An arginine projects from a helix near the middle of this binding site, offering a positive charge at its tip and a long stem to pack against. It belongs to ESAT-6, a type VII secretion system (Wss) protein from Streptomyces.

Target sequence: MTHSDGDHFGNITGNLFSRVQNATGGDVYVGAPTQDPTALELQRLIAELQQLLTQYATVLPDADGLRDDTEQLGAQLQRDRPNPSVVRGLLDSLTAGAGSVTAVLTAVRSLASFVSGLL

Starting antibody Fv: VH: QVQLVQSGAEVKKPGASVKLSCKASGFTLNSDFVSWVRQAPGQGLEWMGEILLWLDMKNYAQKFQGRVTITADTSTSTAYMELSSLRSEDTAVYYCARERFDKSSLKPFSFPISYASWGQGTLVTVSS VL: DIQMTQSPSSLSASVGDKVTITCHASQGVLGFLAWYQQKPGKAPKPLIYAASNLASGVPSRFSGGGSGADYTLTISSLQPEDFATYYCQQQGNLSSTFGQGTKVEIK

This is the structural model for those sequences.
């Protein structure tokens, strides 16, 4: 039997989720709702935008580039001191790449406003 | 009292420019979109453009592209709108309005996409 | 730009009447639609956001509905203070637009 630790593929999202849950510097506590509500909301918004970019990929000029921008945005915002210029650049790229795709554009506008309240 | 306070009425000649201000009183606008909306006498509302103050992200209605400039000063929570090459058709009441996110929404990316707060309006009269 | 068409342009009604105003967008806006009330000489006042959510302090006789490109504002029992002009607004793209307005007059 060549199976890895039985949940490896199922845990990739869980590992990211655990890292966000562990953003307060504690031990990993999967599924605990006691983590920083702002960090949890940010992670949720990032994950939802990734799902939207996948869902609308056929009508987006560069869905892969936008998914990469979204991942970089999430990573930047999890730093101790996010760089505002990098954040603005990623949000500008996401806005331009969303074009006239309403669902993606409004998600990016929402994320931009949420992120502005964090900085 | 939380409100948007706009600059006073203006009378201009055709070909001039006007710059209006919109200042938050009792709160900050850092995470908000501020829009400019005008209303000619007896007419409906016309969206001109917006700015997200902290990130300086701007969008303009196509009709006003090249004539309108929206700016902000985050240190004073003030948005500005400048309209150039004025014509008599630009006679209107100009409003600023604030769009806020509703953090209580239960849906992904559902937002308060309404202007929750409006300034009192600024009359700009363009006449010879 | 997304064109917004309100119907009717005006109506006359009596206190207690049910009033329905419709707003049609030239393309779908995914519920990113708001309604405003405006009285003469005043700034617009928010009524409904995100198609169906009541703004703060708005009476429950106001309701919003619809999806895609077609939306409604309903006043279940018209009150004397409800005689005003009503506007829809879409925020489904970078360039927002308003409907032309619906004037609700006393009969």
């Amino acid at each position: 039997m060549t199976h890895s630790d039985g949940d490896h593929f199922g845990n990739i999202t869980g590992n990211l989720f655990s890292r966000v849950q562990n953003a307060t510097g504690g031990d990993v506590y999967v599924g605990a709702p006691t983590q920083d509500p702002t960090a949890l909301e940010l992670q949720r918004l990032i994950a939802e935008l990734q799902q939207l970019l996948t869902q609308y990929a056929t009508v987006l000029p560069d869905a892969d580039g936008l998914r990469d921008d979204t991942e970089q945005l999430g990573a930047q915002l999890q730093r101790d001191r996010p760089n505002p210029s990098v954040v603005r650049g990623l949000l500008d790229s996401l806005t331009a790449g969303a074009g006239s795709v309403t669902a993606v554009l409004t998600a990016v506008r929402s994320l931009a406003s949420f992120v502005s309240g964090l900085l | 009292q939380v409100q948007l306070v706009q600059s006073g009425a203006e009378v201009k000649k055709p070909g001039a420019s006007v710059k209006l201000s919109c200042k938050a009183s009792g709160f900050t606008l850092n995470s908000d979109f501020v829009s400019w909306v005008r209303q000619a006498p007896g007419q409906g509302l016309e969206w001109m453009g917006e700015i997200l103050l902290w990130l300086d992200m701007k969008n303009y209605a196509q009709k006003f592209q090249g004539r309108v400039t929206i700016t902000a000063d985050t240190s004073t929570s003030t948005a500005y709108m400048e309209l150039s090459s004025l014509r008599s058709e630009d006679t209107a009441v100009y409003y600023c309005a604030r769009e806020r996110f509703d953090k209580s929404s239960l849906k992904p990316f559902s937002f308060p996409i309404s202007y929750a707060s409006w300034g009192q309006g600024t009359l700009v009269t363009v006449s010879s | 730009d997304i064109q917004m068409t309100q119907s009717p342009s005006s109506l006359s009604a009596s206190v207690g009447d049910k009033v329905t105003i419709t707003c049609h967008a030239s393309q779908g806006v995914l519920g990113f639609l708001a309604w405003y009330q405006q009285k003469p000489g005043k700034a617009p006042k928010p009524l409904i956001y995100a198609a169906s959510n009541l703004a703060s302090g708005v009476p429950s006789r106001f309701s919003g509905g619809g999806s895609g490109a077609d939306y409604t504002l309903t006043i279940s029992s018209l009150q004397p203070e409800d005689f005003a002009t009503y506007y829809c607004q879409q925020q489904g793209n970078l360039s927002s637009t308003f409907g032309q307005g619906t004037k609700v007059e006393i009969k």

All structures and binding outcomes here are computed predictions, not measurements. Numbering is sequential along each chain. Binder residues are labelled VH or VL, and unlabelled residues are the target's.

At the start, that arginine, Arg109, forms salt bridges with VH Glu50 and VH Glu99, while VH Phe33 and VH Phe101 lie against it. Each mutant is built on the best design so far, the template, and compared with it.

## VH W54M/L55Y

The VH W54M/L55Y variant is predicted to bind far less tightly than the template. In CDR-H2, VH Trp54 rests on Ser116 and Leu119, and VH Leu55 on Arg88. The mutant cannot be placed reliably on the target, so its contacts are unknown, and neither swap can be blamed alone.

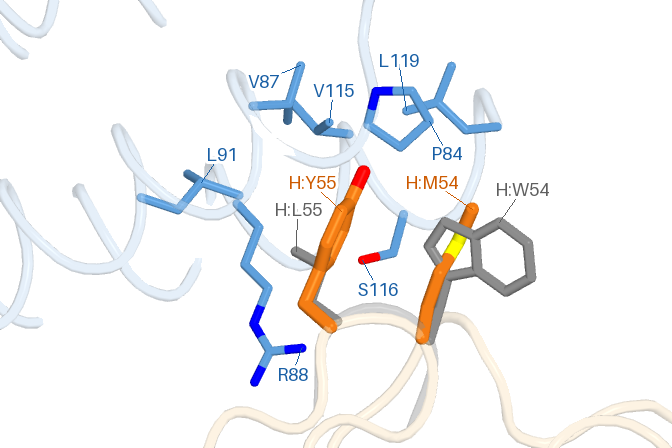
VH W54M/L55Y near Arg88, Ser116 and Leu119, with old side chains gray, new ones orange and target residues blue. Here and below, any dashes link polar atoms that lie close in one sampled model; the text counts only contacts that most of the models share.

## VH K103R and VL S96F

Compared with the template, the binder carrying VH K103R/VL S96F shows a gain in predicted affinity. Neither original residue has a lasting target contact. VH Arg103, in CDR-H3, now hydrogen-bonds to Ser113 and meets Phe114, while VL Phe96, in CDR-L3, lies against Arg109.

Arginine offers more hydrogen-bond donors than lysine, and aromatic rings pair well with arginine, so either swap could help. Elsewhere, a backbone hydrogen bond to Arg88 appears and some CDR-H3 packing is lost. Both swaps enter the template.

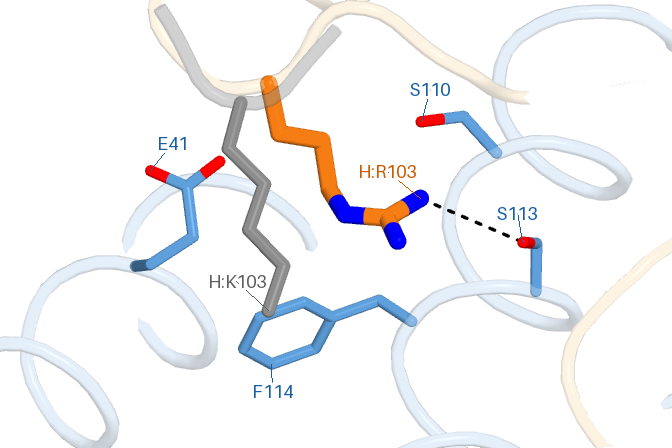
VH K103R beside Ser110, Ser113 and Phe114.

## VH L55Q/S110I

VH L55Q/S110I appears to impair modelled binding. VH Gln55 keeps the backbone hydrogen bond to Arg88 and the contact with Ser116, but trades packing against Val87 and Arg88 for Leu91. In CDR-H3, VH Ile110 settles against Arg44, Leu45 and the target's Ser110, where serine only grazed the surface. Losing leucine's nonpolar fit may outweigh that gain, though the swaps are not tested separately.

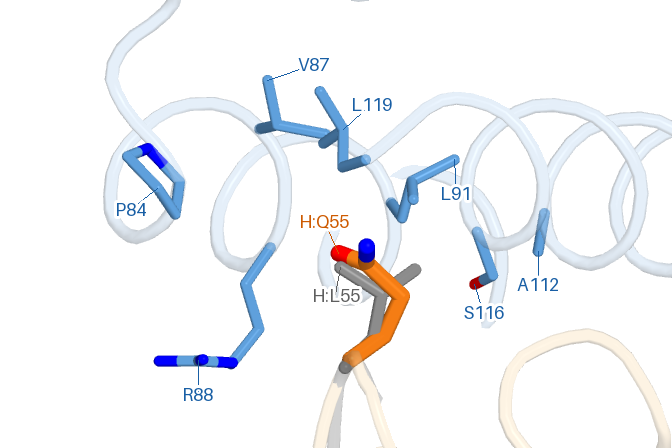
VH L55Q among Val87, Arg88, Leu91 and Ser116.

## VH M57Y/F109K

According to the prediction, VH M57Y/F109K makes the binder much worse at holding the target. In the template, VH Met57 of CDR-H2 covers Leu91 and Ala112, and VH Phe109 of CDR-H3 contacts Glu48. No dependable pose emerges for the mutant. A rigid tyrosine may fit that nonpolar patch poorly, but the lysine could also be responsible.

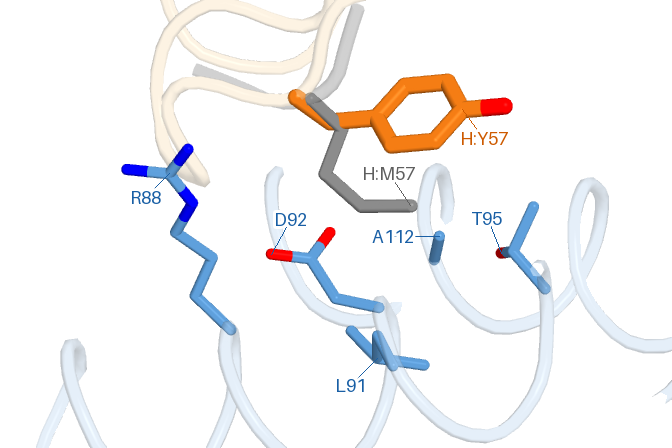
VH M57Y, overlaid on the template's pose, near Leu91 and Ala112.

## VH W54Q

Predicted affinity for VH W54Q is greatly improved. Glutamine keeps tryptophan's contact with Ser116 and gives up Leu119, while VL Asn93 gains a hydrogen bond to Thr102. A smaller, polar side chain may sit more comfortably beside the serine, although the contacts do not explain so large a gain. This mutant becomes the template.

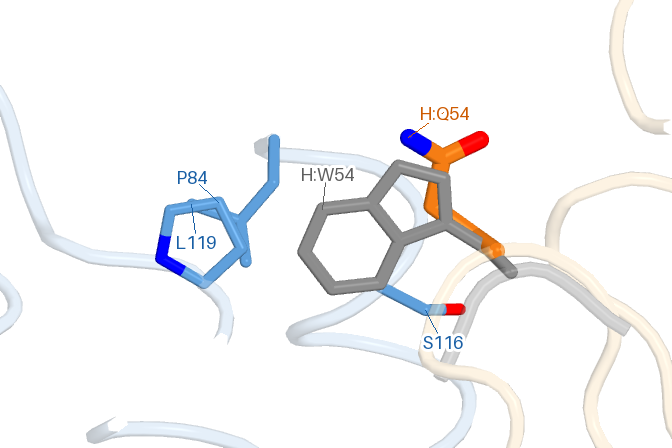
VH W54Q beside Ser116 and Leu119.

## VH D32H/F109P

The VH D32H/F109P variant is expected to bind more tightly than the template. VH His32, in CDR-H1, just brushes Ser113, where aspartate had no stable contact. VH Pro109 gives up phenylalanine's packing against Glu48.

The main gains lie nearby: VH Ser31 adds a backbone hydrogen bond to Ser116, and VH Arg103 and VH Phe111 both reach Leu45. A contact with Val87 and a hydrogen bond to the target's Ser110 are lost. Either swap may work by repositioning its neighbours, and both are carried forward.

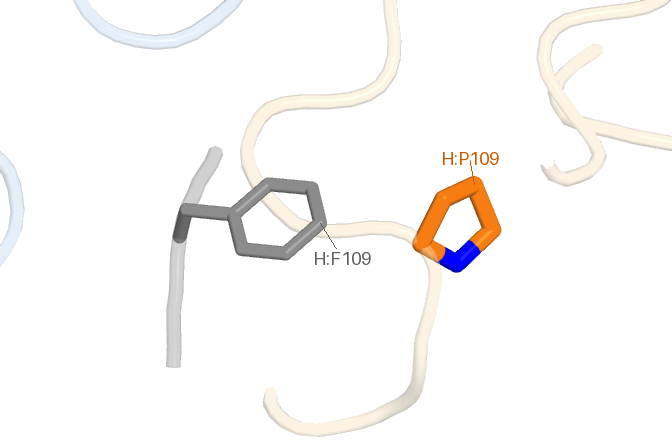
VH F109P, with the old binder overlaid on the new pose and no target residue close enough to draw.

## VH R103Y

Compared with the template, the binder carrying VH R103Y shows essentially no change in computed affinity. Like arginine, tyrosine makes a backbone hydrogen bond to Arg44, lies against Leu45 and Phe114, and bonds to the backbone of the target's Ser110. This suggests that reach and hydrogen bonding matter more here than charge. The template keeps arginine.

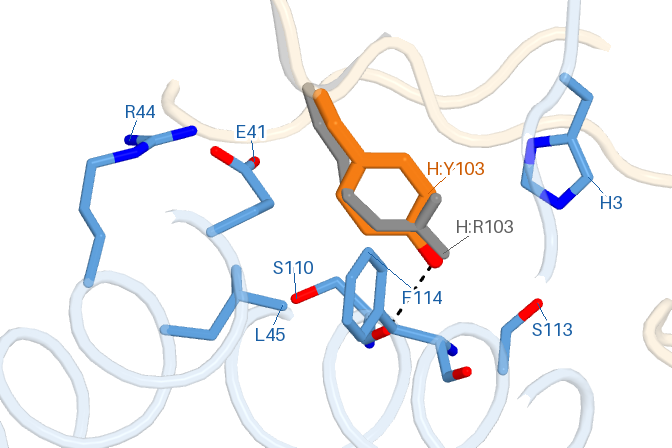
VH R103Y among Arg44, Leu45, Ser110 and Phe114.

## VL G92A/N93T

VL G92A/N93T appears to have no real effect on modelled binding. In CDR-L3, VL Ala92 retains glycine's backbone hydrogen bond to Thr102 and adds packing there. VL Thr93 only skims Thr102, losing asparagine's hydrogen bond to it and its contact with Ser100. These changes may cancel, or each may be minor. Neither swap is kept.

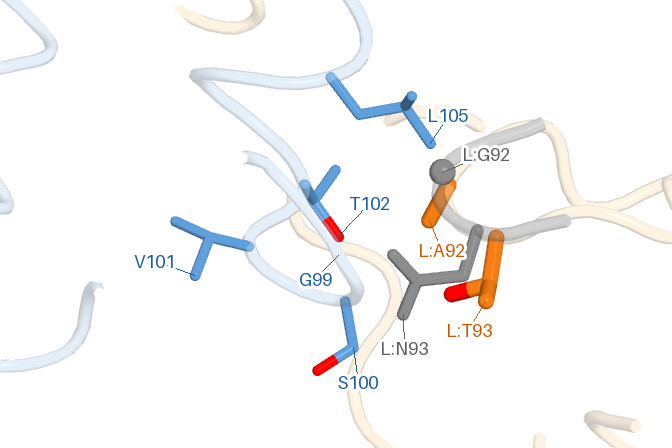
VL G92A/N93T beside Ser100 and Thr102.

## VH E50K/L55F

The prediction is that VH E50K/L55F leaves the binder far worse at holding the target. In the template's CDR-H2, VH Glu50 pairs with Arg109, and VH Leu55 touches Arg88 and Ser116. The mutant has no trustworthy pose. Lysine would face Arg109 with a like charge, a plausible cause, though the bulkier phenylalanine may contribute.

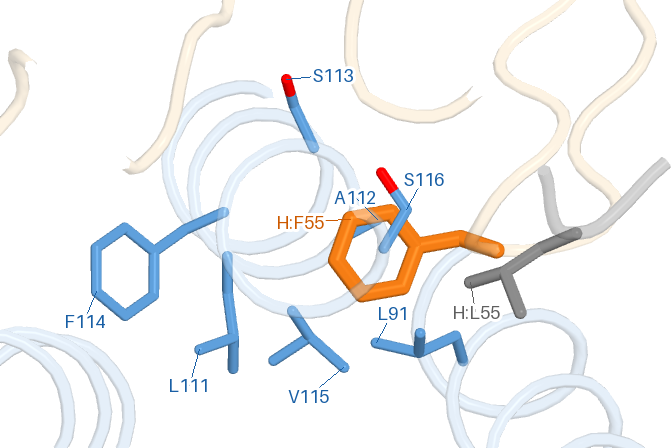
VH L55F, overlaid on the template's pose, near Leu91, Ala112 and Ser116.

## VH L55P

Predicted affinity for VH L55P is severely compromised. Leucine's packing against Arg88 and Ser116 gives way to a complex too uncertain to read. Proline is shorter and restricts the backbone, so it may both remove packing and distort CDR-H2. This single swap shows that the position is sensitive in its own right.

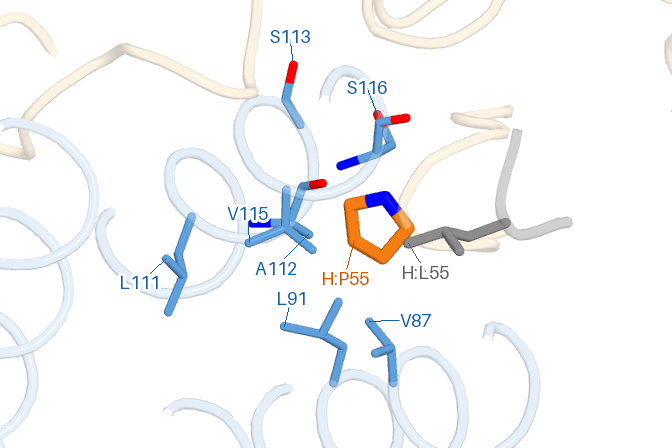
VH L55P, overlaid on the template's pose, near Val87, Leu91 and Ser116.

## VH E50Y

The VH E50Y variant should, by prediction, bind far less tightly than the template. Tyrosine cannot replace glutamate's salt bridge to Arg109, and no convincing pose is found. Together with the lysine mutant, this suggests that the position needs a negative charge, although size may also matter.

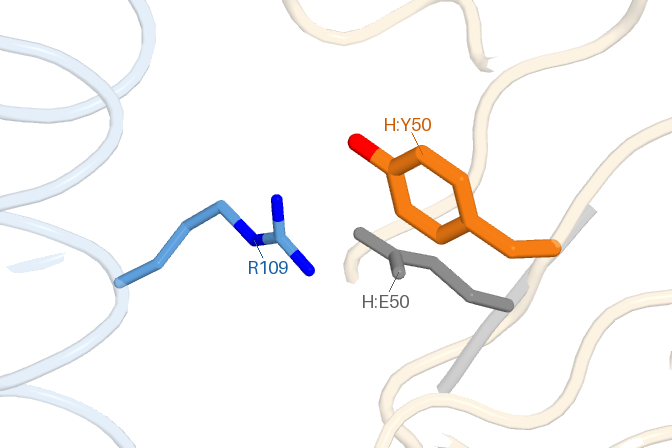
VH E50Y beside Arg109.

## VL G92A

Relative to the template, the binder carrying VL G92A shows about the same predicted affinity. The backbone hydrogen bond to Thr102 persists, and the added methyl group meets that residue without evident benefit. The earlier VL N93T swap was therefore probably close to neutral too. Glycine stays.

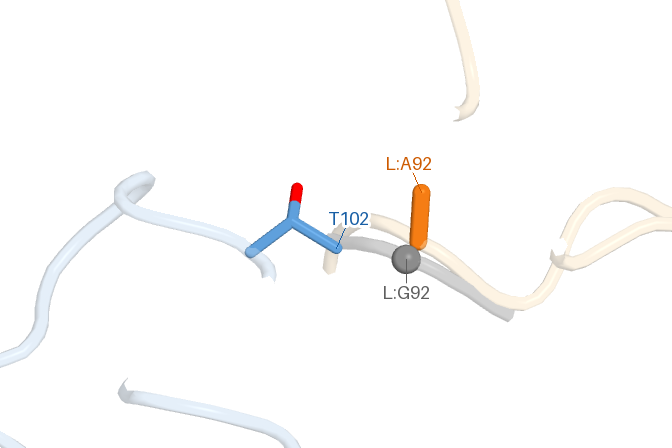
VL G92A beside Thr102.

## VH E99D and VL N93T

VH E99D/VL N93T appears to impair modelled binding severely. In CDR-H3, VH Asp99 loses glutamate's salt bridge to Arg109, while VL Thr93 still touches Ser100 but no longer bonds to Thr102. The pose shifts, and VH Phe111 leaves Leu45 and Glu48.

Since VL N93T was tolerated earlier, VH E99D is the likelier cause. Aspartate keeps the charge but is one carbon shorter, perhaps too short to reach.

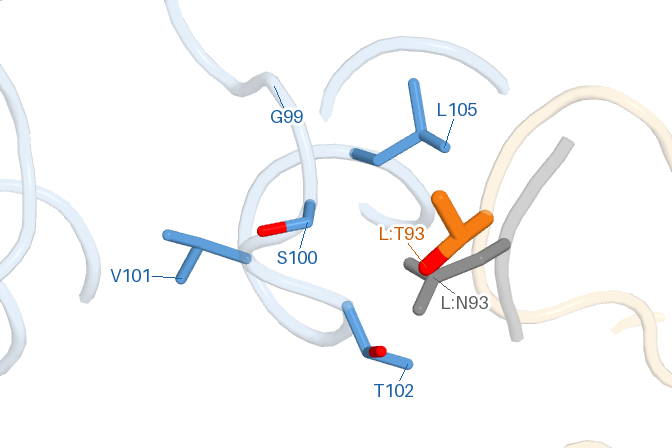
VL N93T near Ser100 and Thr102.

## VL F32Q

According to the prediction, VL F32Q makes the binder no better or worse at holding the target. VL Phe32, in CDR-L1, covers Thr102 and Thr106, whereas glutamine makes only glancing contact with Thr106. VH Phe111 picks up packing against Thr106, which may compensate. The swap is not kept.

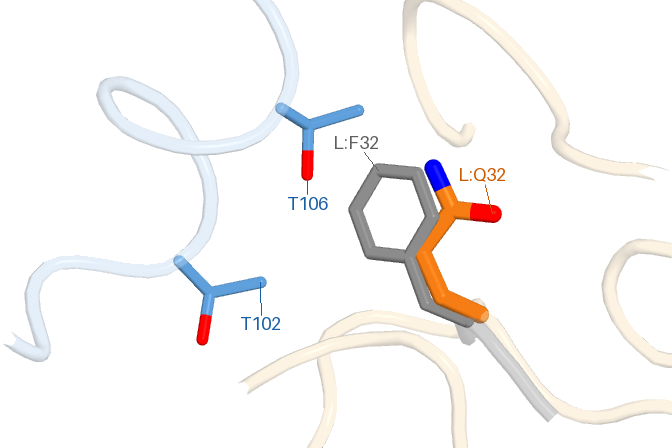
VL F32Q beside Thr102 and Thr106.

## What the predictions favor

The best design carries VH D32H/W54Q/K103R/F109P and VL S96F. It is predicted to bind far better than the start, with a confidently modelled interface.

Final sequence: VH: QVQLVQSGAEVKKPGASVKLSCKASGFTLNSHFVSWVRQAPGQGLEWMGEILLQLDMKNYAQKFQGRVTITADTSTSTAYMELSSLRSEDTAVYYCARERFDRSSLKPPSFPISYASWGQGTLVTVSS VL: DIQMTQSPSSLSASVGDKVTITCHASQGVLGFLAWYQQKPGKAPKPLIYAASNLASGVPSRFSGGGSGADYTLTISSLQPEDFATYYCQQQGNLSFTFGQGTKVEIK

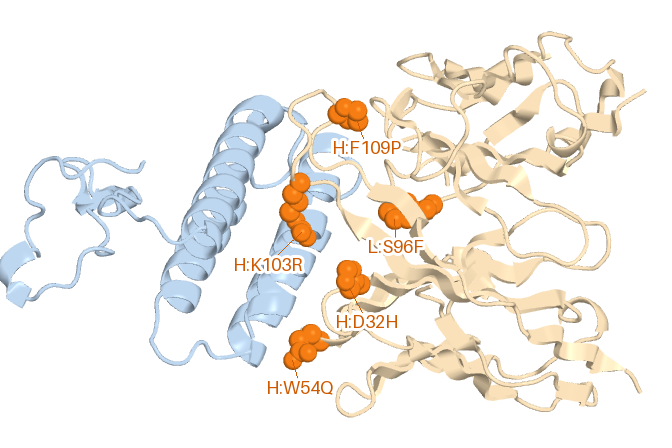
The final complex, with the target pale blue, the binder pale orange and side chains that differ from the start as orange spheres.

The predictions favor surrounding Arg109 with glutamates at VH 50 and VH 99 and aromatic rings at VH 33, VH 101 and VL 96. Along Arg88, Leu91, Ala112 and Ser116, they favor glutamine over tryptophan at VH 54, with nonpolar VH Leu55 and VH Met57 retained. VH 103 suits a long side chain that both packs and hydrogen-bonds, either arginine or tyrosine, with VH Phe111 sharing the cover of Leu45. The VL contacts around Thr102 and Thr106 are more forgiving.

The swaps to avoid are those that replace VH Leu55, or that remove, reverse or shorten the acidic side chains facing Arg109.